Reading a nanobody interface with an aryl-sulfate sulfotransferase

The target, an aryl-sulfate sulfotransferase from Hyphomicrobiales (possibly one domain of it): MKTAIIKRSIVLDGHKTSVSLENEFWDGLREIAERNRANVSSLVRQIDHERKAGNLSSAIRVYVFNHFRARNKSEQPAAVEQPVRQPALSA

The starting nanobody: QVQLQESGGGLVQAGGSLRLSCAASGSPFLIFISGWYRQAPGKQRELVAAIGLLGTAKYANSVKGRFTISRDNAANTVYLQMNSLKPEDTAVYYCNVKTVGRGDEPYSYWGQGTQVTVSS

In silico complex, binder last:
């Protein structure tokens, strides 16, 4: 099966910028924006402004992945995972 | 609106450590920058540290290597770990968050401040 990559133009700071993501990442980005009462373009703009390296689409994928990974850990039932196998968070 | 509650300040001996916390409540908007500022008596308020949406941190030169900013998105909380404290770090520390709403309207919110006193 082929994974569809969908290209969309987003206006950032008065300029059109092209973003190419799979539907799953567009859906995830949209969900994050809605939960935080923000627009997708606002979220993408902040990601674009903060990133130092790599392309914008890559930065968005990583952001979306990390968002849902963190949320999944906070919602995980206690009986499902052995604590010893989780990496400890350093200060 | 958004309310910020700072905690963790106090009196500590030079060389000691403190951890400041800033919990945001009533936050219906995306917080894209969280930061700590400080103001000592007779001085202007200065940025200490800030952290962005992707976790990118910036520090004032005077605190690099001693202070660490971090955020817990699930708890909507930002932390400042302050190690190797010096008397010159004595100040009121203020939390600041920056948000945007659906209309891209920027908002900035400040806490009431927490005193940090470092004795010789």
């Amino acid at each position: 099966m082929k994974t569809a990559i969908i290209k969309r133009s987003i206006v950032l700071d008065g300029h059109k910028t092209s973003v190419s993501l799979e539907n799953e990442f567009w859906d995830g980005l949209r969900e994050i924006a809605e939960r935080n009462r923000a627009n997708v373009s606002s979220l993408v703009r902040q990601i674009d402004h903060e990133r130092k390296a790599g392309n914008l689409s890559s930065a968005i994928r990583v952001y979306v992945f990390n968002h849902f990974r963190a949320r999944n850990k906070s919602e995980q039932p206690a009986a499902v995972e052995q604590p010893v196998r989780q990496p400890a968070l350093s200060a | 609106q958004v309310q910020l509650q700072e905690s963790g300040g106090g009196l500590v001996q030079a060389g000691g450590s403190l951890r400041l916390s800033c919990a945001a409540s009533g936050s219906p908007f995306l917080i894209f920058i969280s930061g700590w500022y400080r103001q000592a008596p007779g001085k202007q308020r200065e940025l200490v540290a800030a952290i962005g949406l992707l976790g990118t941190a910036k520090y004032a030169n005077s605190v690099k290597g001693r202070f660490t900013i971090s955020r817990d998105n699930a708890a909507n909380t930002v932390y400042l770990q302050m190690n190797s404290l010096k008397p010159e770090d004595t100040a009121v520390y203020y939390c600041n968050v920056k948000t945007v709403g659906r209309g891209d309207e920027p908002y900035s919110y400040w806490g009431q401040g927490t005193q940090v006193t470092v004795s010789s």

The site is largely helical. The binder's CDR1 lies against target N36, R37, A38, L43 and Q46. CDR2 gathers around target E50, with I47 and Y63 alongside, while CDR3 reaches target R37, N39, S42 and R45. Numbering is sequential along each chain, with no antibody scheme applied.

Every structure and outcome here is a computer prediction, not a laboratory measurement. Each candidate carries mutations in the binder and is compared with the baseline, the best design so far.

1. Q: Does L30I with G52T tend to improve or spoil predicted binding? A: It spoils it badly. Binder L30 packs against target N36, A38 and L43, while binder G52 only grazes target E50. The candidate has no reliable placement. Both new side chains branch next to the backbone and may crowd their loops.

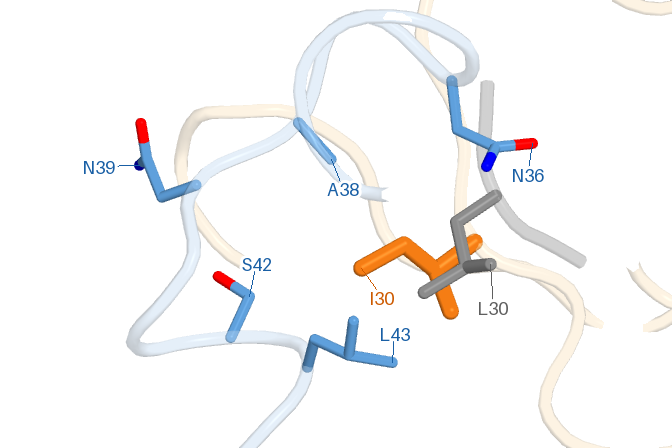
L30I near target N36, A38 and L43, with the old side chain gray, the new one orange and target residues blue. In every panel, a dashed line is a polar contact in that particular model; the text follows the consensus of the predictions, so the two can differ.

2. Q: Would swapping the baseline for P28F with F29L improve our hit? A: No, it is a predicted setback. In CDR1, P28 rests on target R37 and F29 brushes target N36 and R37. The candidate's position is uncertain. Losing proline's rigidity could unsettle the loop, but the two mutations cannot be separated.

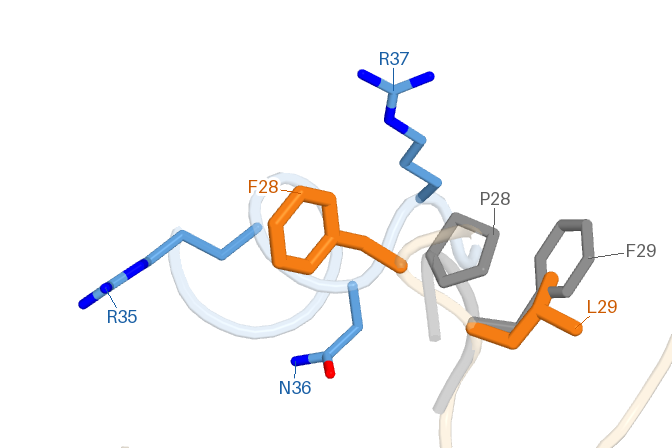
P28F and F29L beside target R35, N36 and R37.

3. Q: Would you keep L53F with L54F, or drop it? A: Drop it; predicted binding suffers. These CDR2 leucines together cover target Q46, I47, E50, R51 and Y63. No dependable pose emerges with phenylalanines, whose rigid rings may fit this patch poorly despite being hydrophobic.

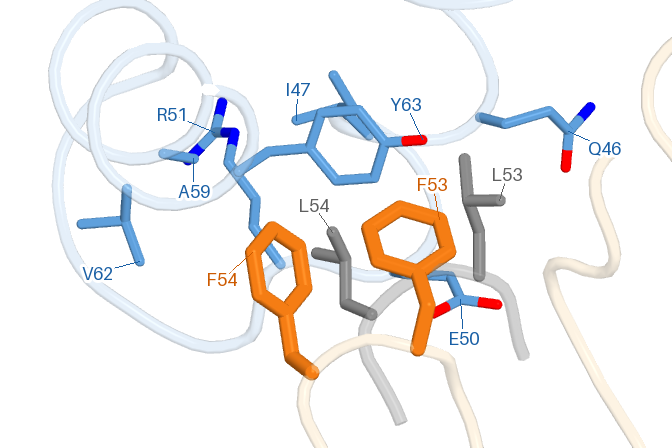
L53F and L54F with target Q46, I47, E50 and Y63.

4. Q: Is G55R with T56F expected to help or harm binding? A: To harm it greatly. Binder G55 and T56 both make backbone hydrogen bonds to target E50, and T56 adds another through its side chain. The candidate finds no settled pose. Arginine might seem suited to a glutamate, but the pair sacrifices glycine's flexibility and threonine's hydroxyl.

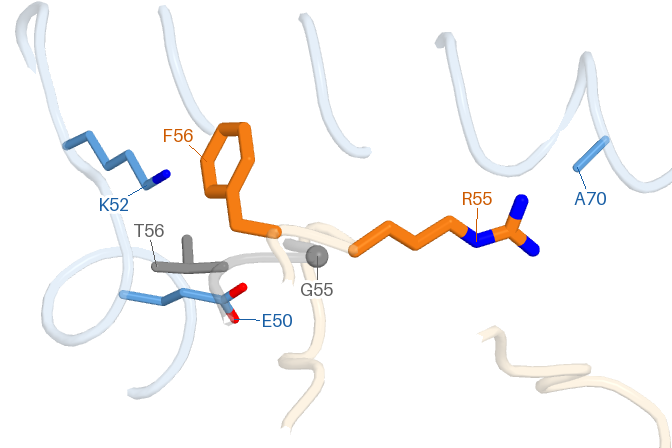
G55R and T56F near target E50 and K52.

5. Q: Would L53Q with L54I be a step up from the baseline? A: No, the prediction is a step down, with no trustworthy pose. Glutamine puts a polar amide where binder L53 packs on target Q46 and Y63, and isoleucine reshapes the side chain lying on target I47. Either could weaken the fit.

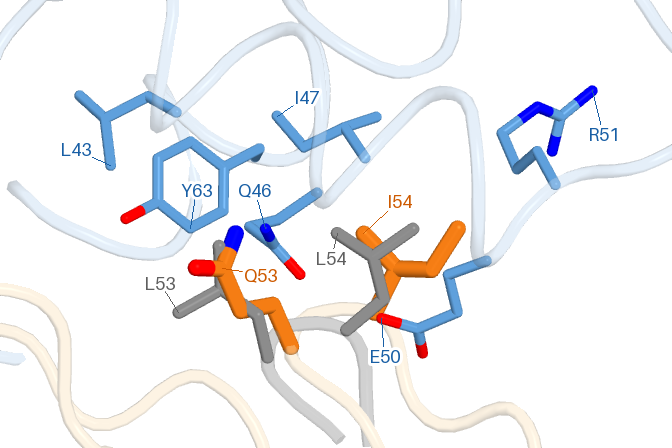
L53Q and L54I with target Q46, I47, E50 and Y63.

6. Q: Keep or drop L54T with R102L? A: Drop it; modelled binding is poorer. Binder L54 lies across target I47, E50, R51 and Y63, while R102 in CDR3 packs on target R37 and makes backbone hydrogen bonds to R37 and N39. The candidate cannot be placed reliably, so contacts do not reveal the cause.

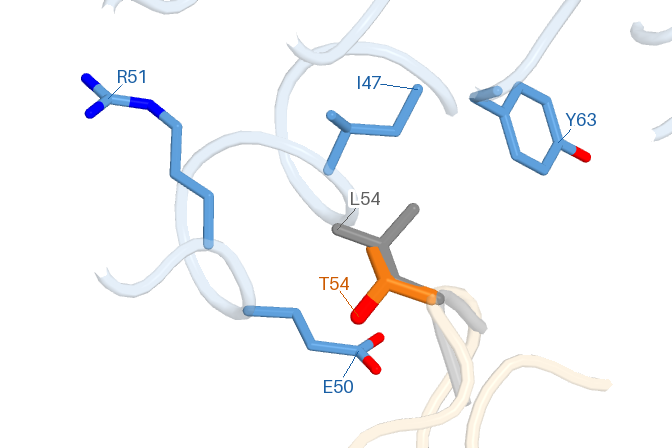
L54T overlaid on the baseline pose, with target I47, E50, R51 and Y63.

7. Q: Does P28V with L30F improve or spoil computed binding? A: It spoils it severely, leaving no convincing pose. Valine removes the proline ring resting on target R37. Phenylalanine may be the wrong shape for the spot that binder L30 fills among target N36, A38 and L43.

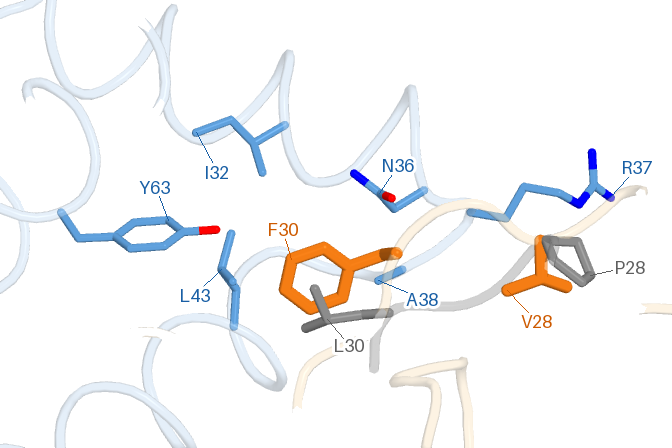
P28V and L30F near target N36, R37, A38 and L43.

8. Q: Would trading the baseline for P28Q with L30H strengthen our hit? A: No, it is predicted to weaken it. The binder shifts: Q28 leaves target R37 and only skims R35, and binder I33 meets target Q46. Binder H30 hydrogen-bonds to target N36 and packs on N36 and H67, but leucine's contacts with target A38 and L43 are gone. That hydrophobic contact may help hold CDR1 in place.

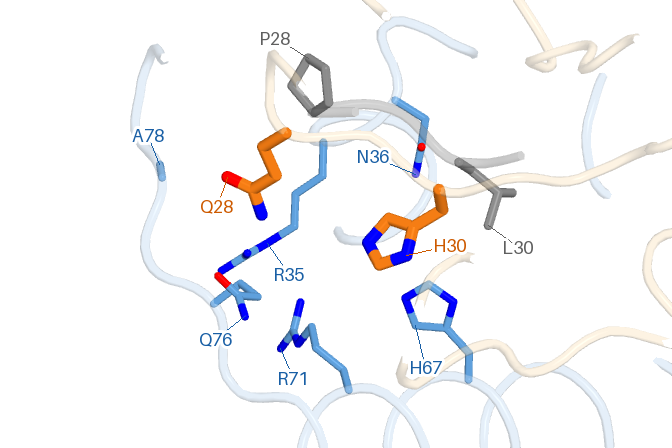
P28Q and L30H near target R35, N36 and H67, with the old binder overlaid on the new pose.

9. Q: Would you retain L54Y with G101D, or discard it? A: Discard it; predicted binding suffers heavily, and the pose is unresolved. Tyrosine adds bulk against target I47 and Y63. Aspartate adds charge and restricts the CDR3 backbone where glycine just reaches target R37 and A38. Either might be responsible.

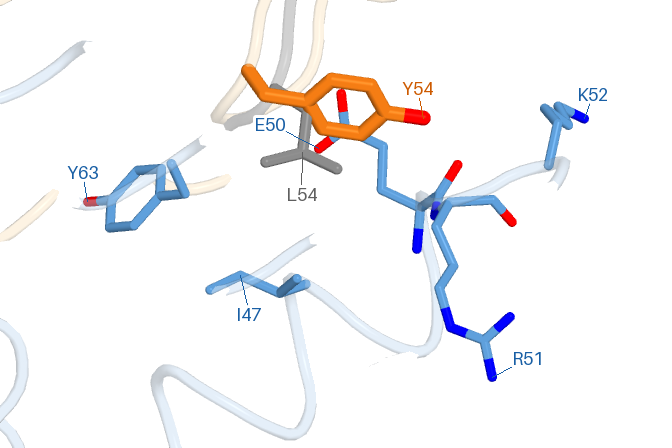
L54Y overlaid on the baseline pose, with target I47, E50, R51 and Y63.

10. Q: Does L54T with P106E tend to help or hurt predicted binding? A: It helps, and this becomes the baseline. Binder T54 gives up leucine's packing on target R51 and Y63, keeps I47 and E50, and adds a hydrogen bond to E50, although binder G55 and T56 lose theirs. Binder E106 edges up to target R45, where proline had no steady contact. A hydroxyl facing an acid and an acid facing a base are both plausible gains. Since L54T also appears in candidate 6, its value seems to depend on its company.

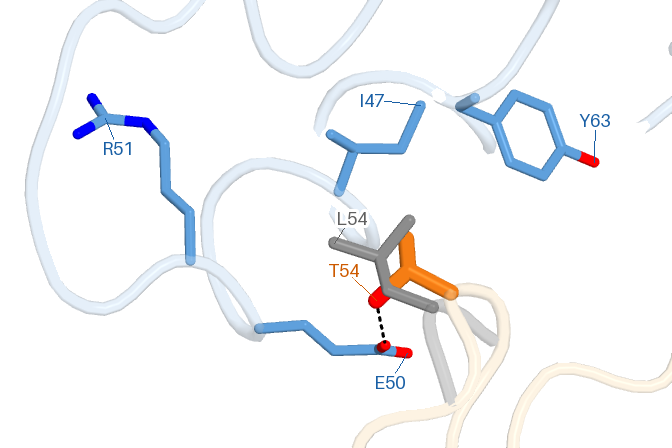
L54T with target I47, E50, R51 and Y63.

11. Q: Would P28G with R102F improve on the new baseline? A: No, it is a major predicted setback, without a credible pose. Binder R102 now has a salt bridge to target E34 as well as its contacts with R37 and N39. Phenylalanine cannot make that bridge, and glycine may loosen CDR1 where P28 skims target R35, N36 and R37.

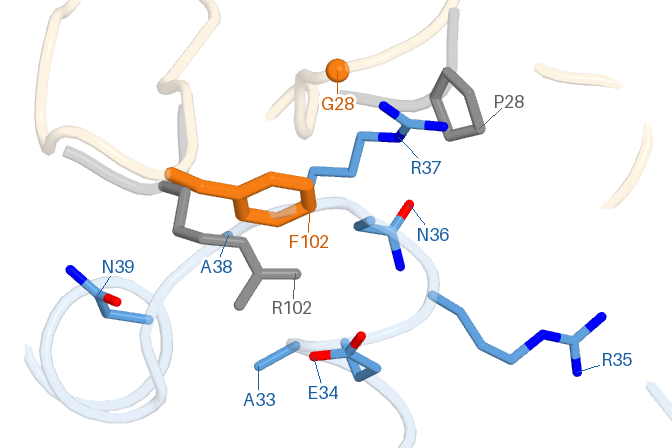
P28G and R102F overlaid on the baseline pose, with target E34, N36, R37 and N39.

12. Q: Keep or drop F32Y with T54D? A: Drop it; expected binding falls sharply and no firm pose appears. Tyrosine adds a hydroxyl to the ring that packs on target Q46. Aspartate replaces a hydrogen-bond donor to target E50 with a like charge, so repulsion is a reasonable suspect, though untested alone.

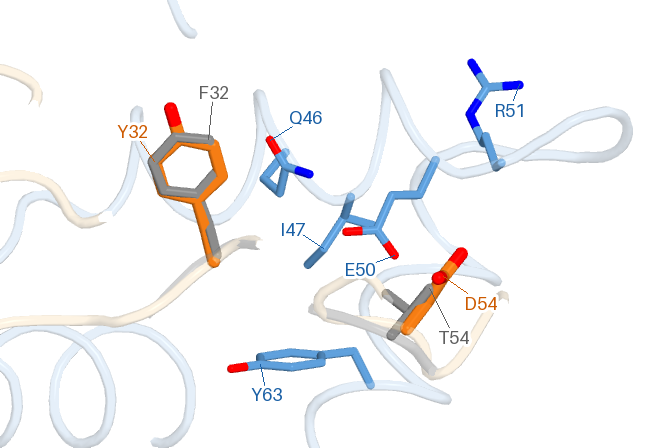
F32Y and T54D overlaid on the baseline pose, with target Q46, I47 and E50.

13. Q: Is L30K with G52N predicted to improve or spoil binding? A: To spoil it badly; the binder has no clear placement. Lysine brings a charge where binder L30 packs on target N36 and L43. Asparagine may also crowd the glycine position beside target E50.

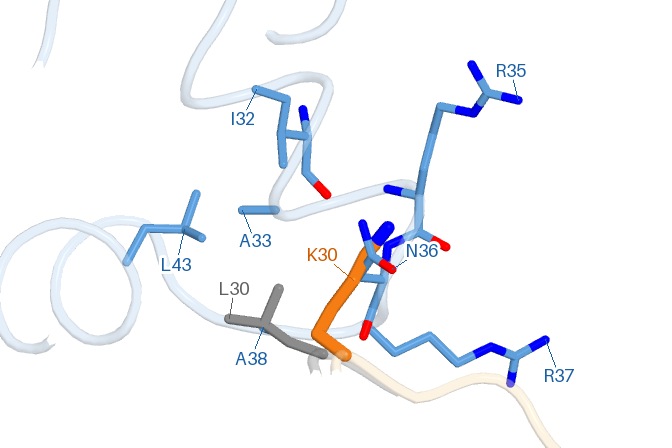
L30K overlaid on the baseline pose, with target N36, A38 and L43.

14. Q: Would switching to F29G with R102L improve our hit? A: Yes, it is a predicted improvement and the new baseline. Binder G29 brushes target N36 just as phenylalanine did. Binder L102 loses the salt bridge to target E34 but keeps the backbone hydrogen bonds to R37 and N39, and packs on A38 as well as R37. Binder E106 gains a hydrogen bond to target Q46. The charge at 102 thus looks dispensable here. Candidate 6 also had T54 and L102, so G29, E106 or both appear to make the difference.

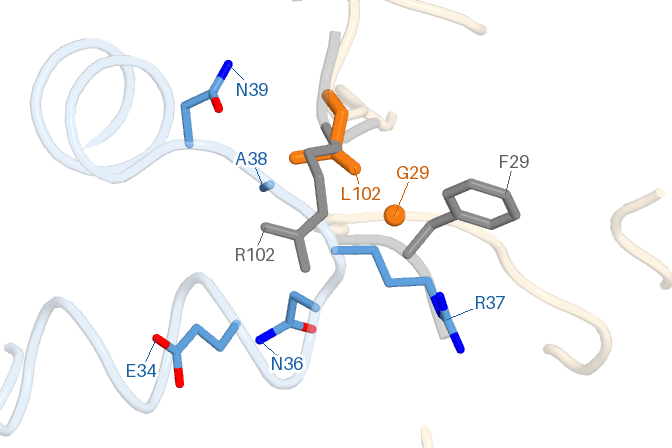
F29G and R102L with target E34, N36, R37, A38 and N39.

15. Q: Would you keep G103D with Y107R, or drop it? A: Keep it; predicted binding improves, and the baseline takes both mutations. Neither CDR3 position touches the target steadily, before or after, so contacts do not explain the gain. An effect on loop shape is possible.

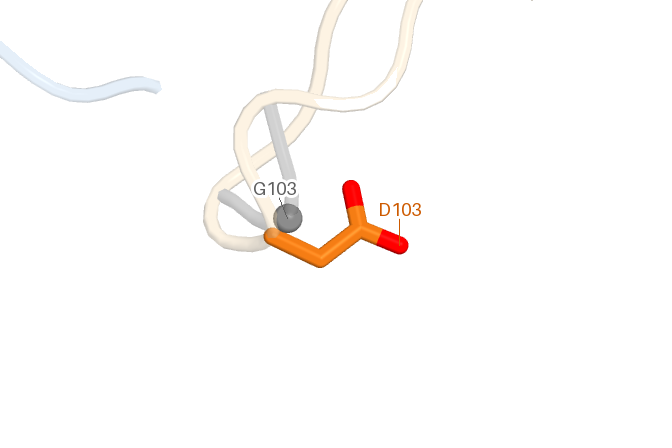
G103D, with no target residue close enough to be drawn.

16. Q: Does L30T with V100Y tend to raise or lower modelled binding? A: It lowers it greatly. Binder T30 still packs on target N36 but loses the backbone hydrogen bond there and the contact with L43. Binder V100 rests on target S42, whereas tyrosine only grazes target R37, A38 and R45. Binder L53 gains packing on target Q46, but T56 loses a backbone bond to target E50, and E106 loses its salt bridge to target R45 and its bond to Q46. The disturbance reaches all three loops.

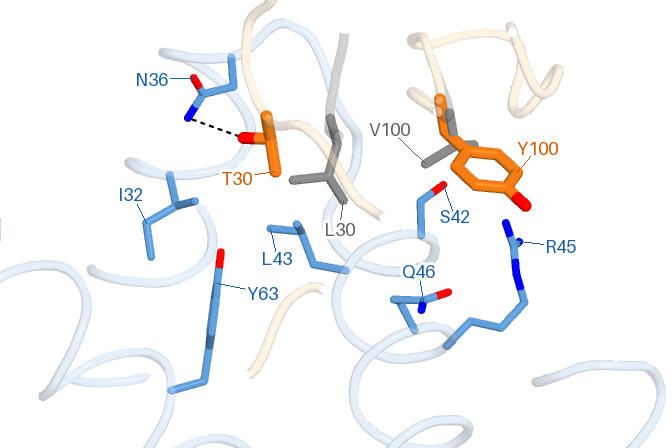
L30T and V100Y with target N36, S42, L43, R45 and Q46.

17. Q: Would replacing the baseline with L53D plus T54I be an advance? A: No, it is a large predicted setback. Binder D53 keeps leucine's contacts and adds a hydrogen bond to target Y63. Binder I54 packs more widely, on target I47, E50, R51 and Y63, but lacks threonine's side-chain bond to E50. That loss, or the new acid close to target E50, may outweigh the added contacts.

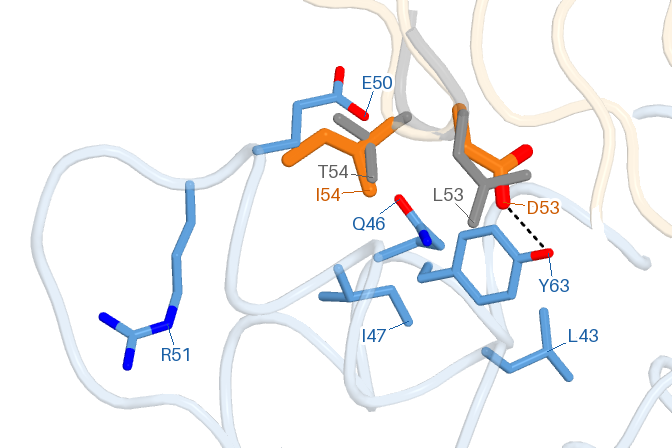
L53D and T54I with target I47, E50, R51 and Y63.

The best design is candidate 15, carrying F29G, L54T, R102L, G103D, P106E and Y107R. Its predicted binding is far better than the start's, and its interface is modelled with confidence.

Its sequence: QVQLQESGGGLVQAGGSLRLSCAASGSPGLIFISGWYRQAPGKQRELVAAIGLTGTAKYANSVKGRFTISRDNAANTVYLQMNSLKPEDTAVYYCNVKTVGLDDEERSYWGQGTQVTVSS

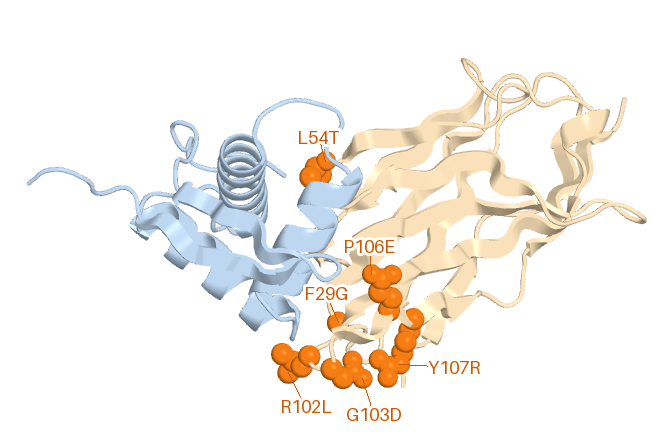
The final complex, with the target pale blue, the binder pale orange and side chains that differ from the start as orange spheres.

What does this target want from a binder? In CDR1, the predictions favor leucine at 30, packed on target N36 and L43, with F32 against target Q46. In CDR2, they favor L53 on target Y63 and small hydroxyl side chains, T54 and T56, bonding to target E50. In CDR3, they favor compact V100 on target S42, and L102 against target R37 and A38 with its backbone bonds intact. Two binder acids complete the interface: D104 and E106 both form salt bridges with target R45, and hydrogen-bond to target S42 and Q46 respectively.

The predictions discourage replacing binder P28, L30 or G52, putting acids at 53 or 54 near target E50, and adding aromatic bulk at 53, 54, 56, 100 or 102. Every mutation was tried as part of a pair, so these preferences are inferences from combinations.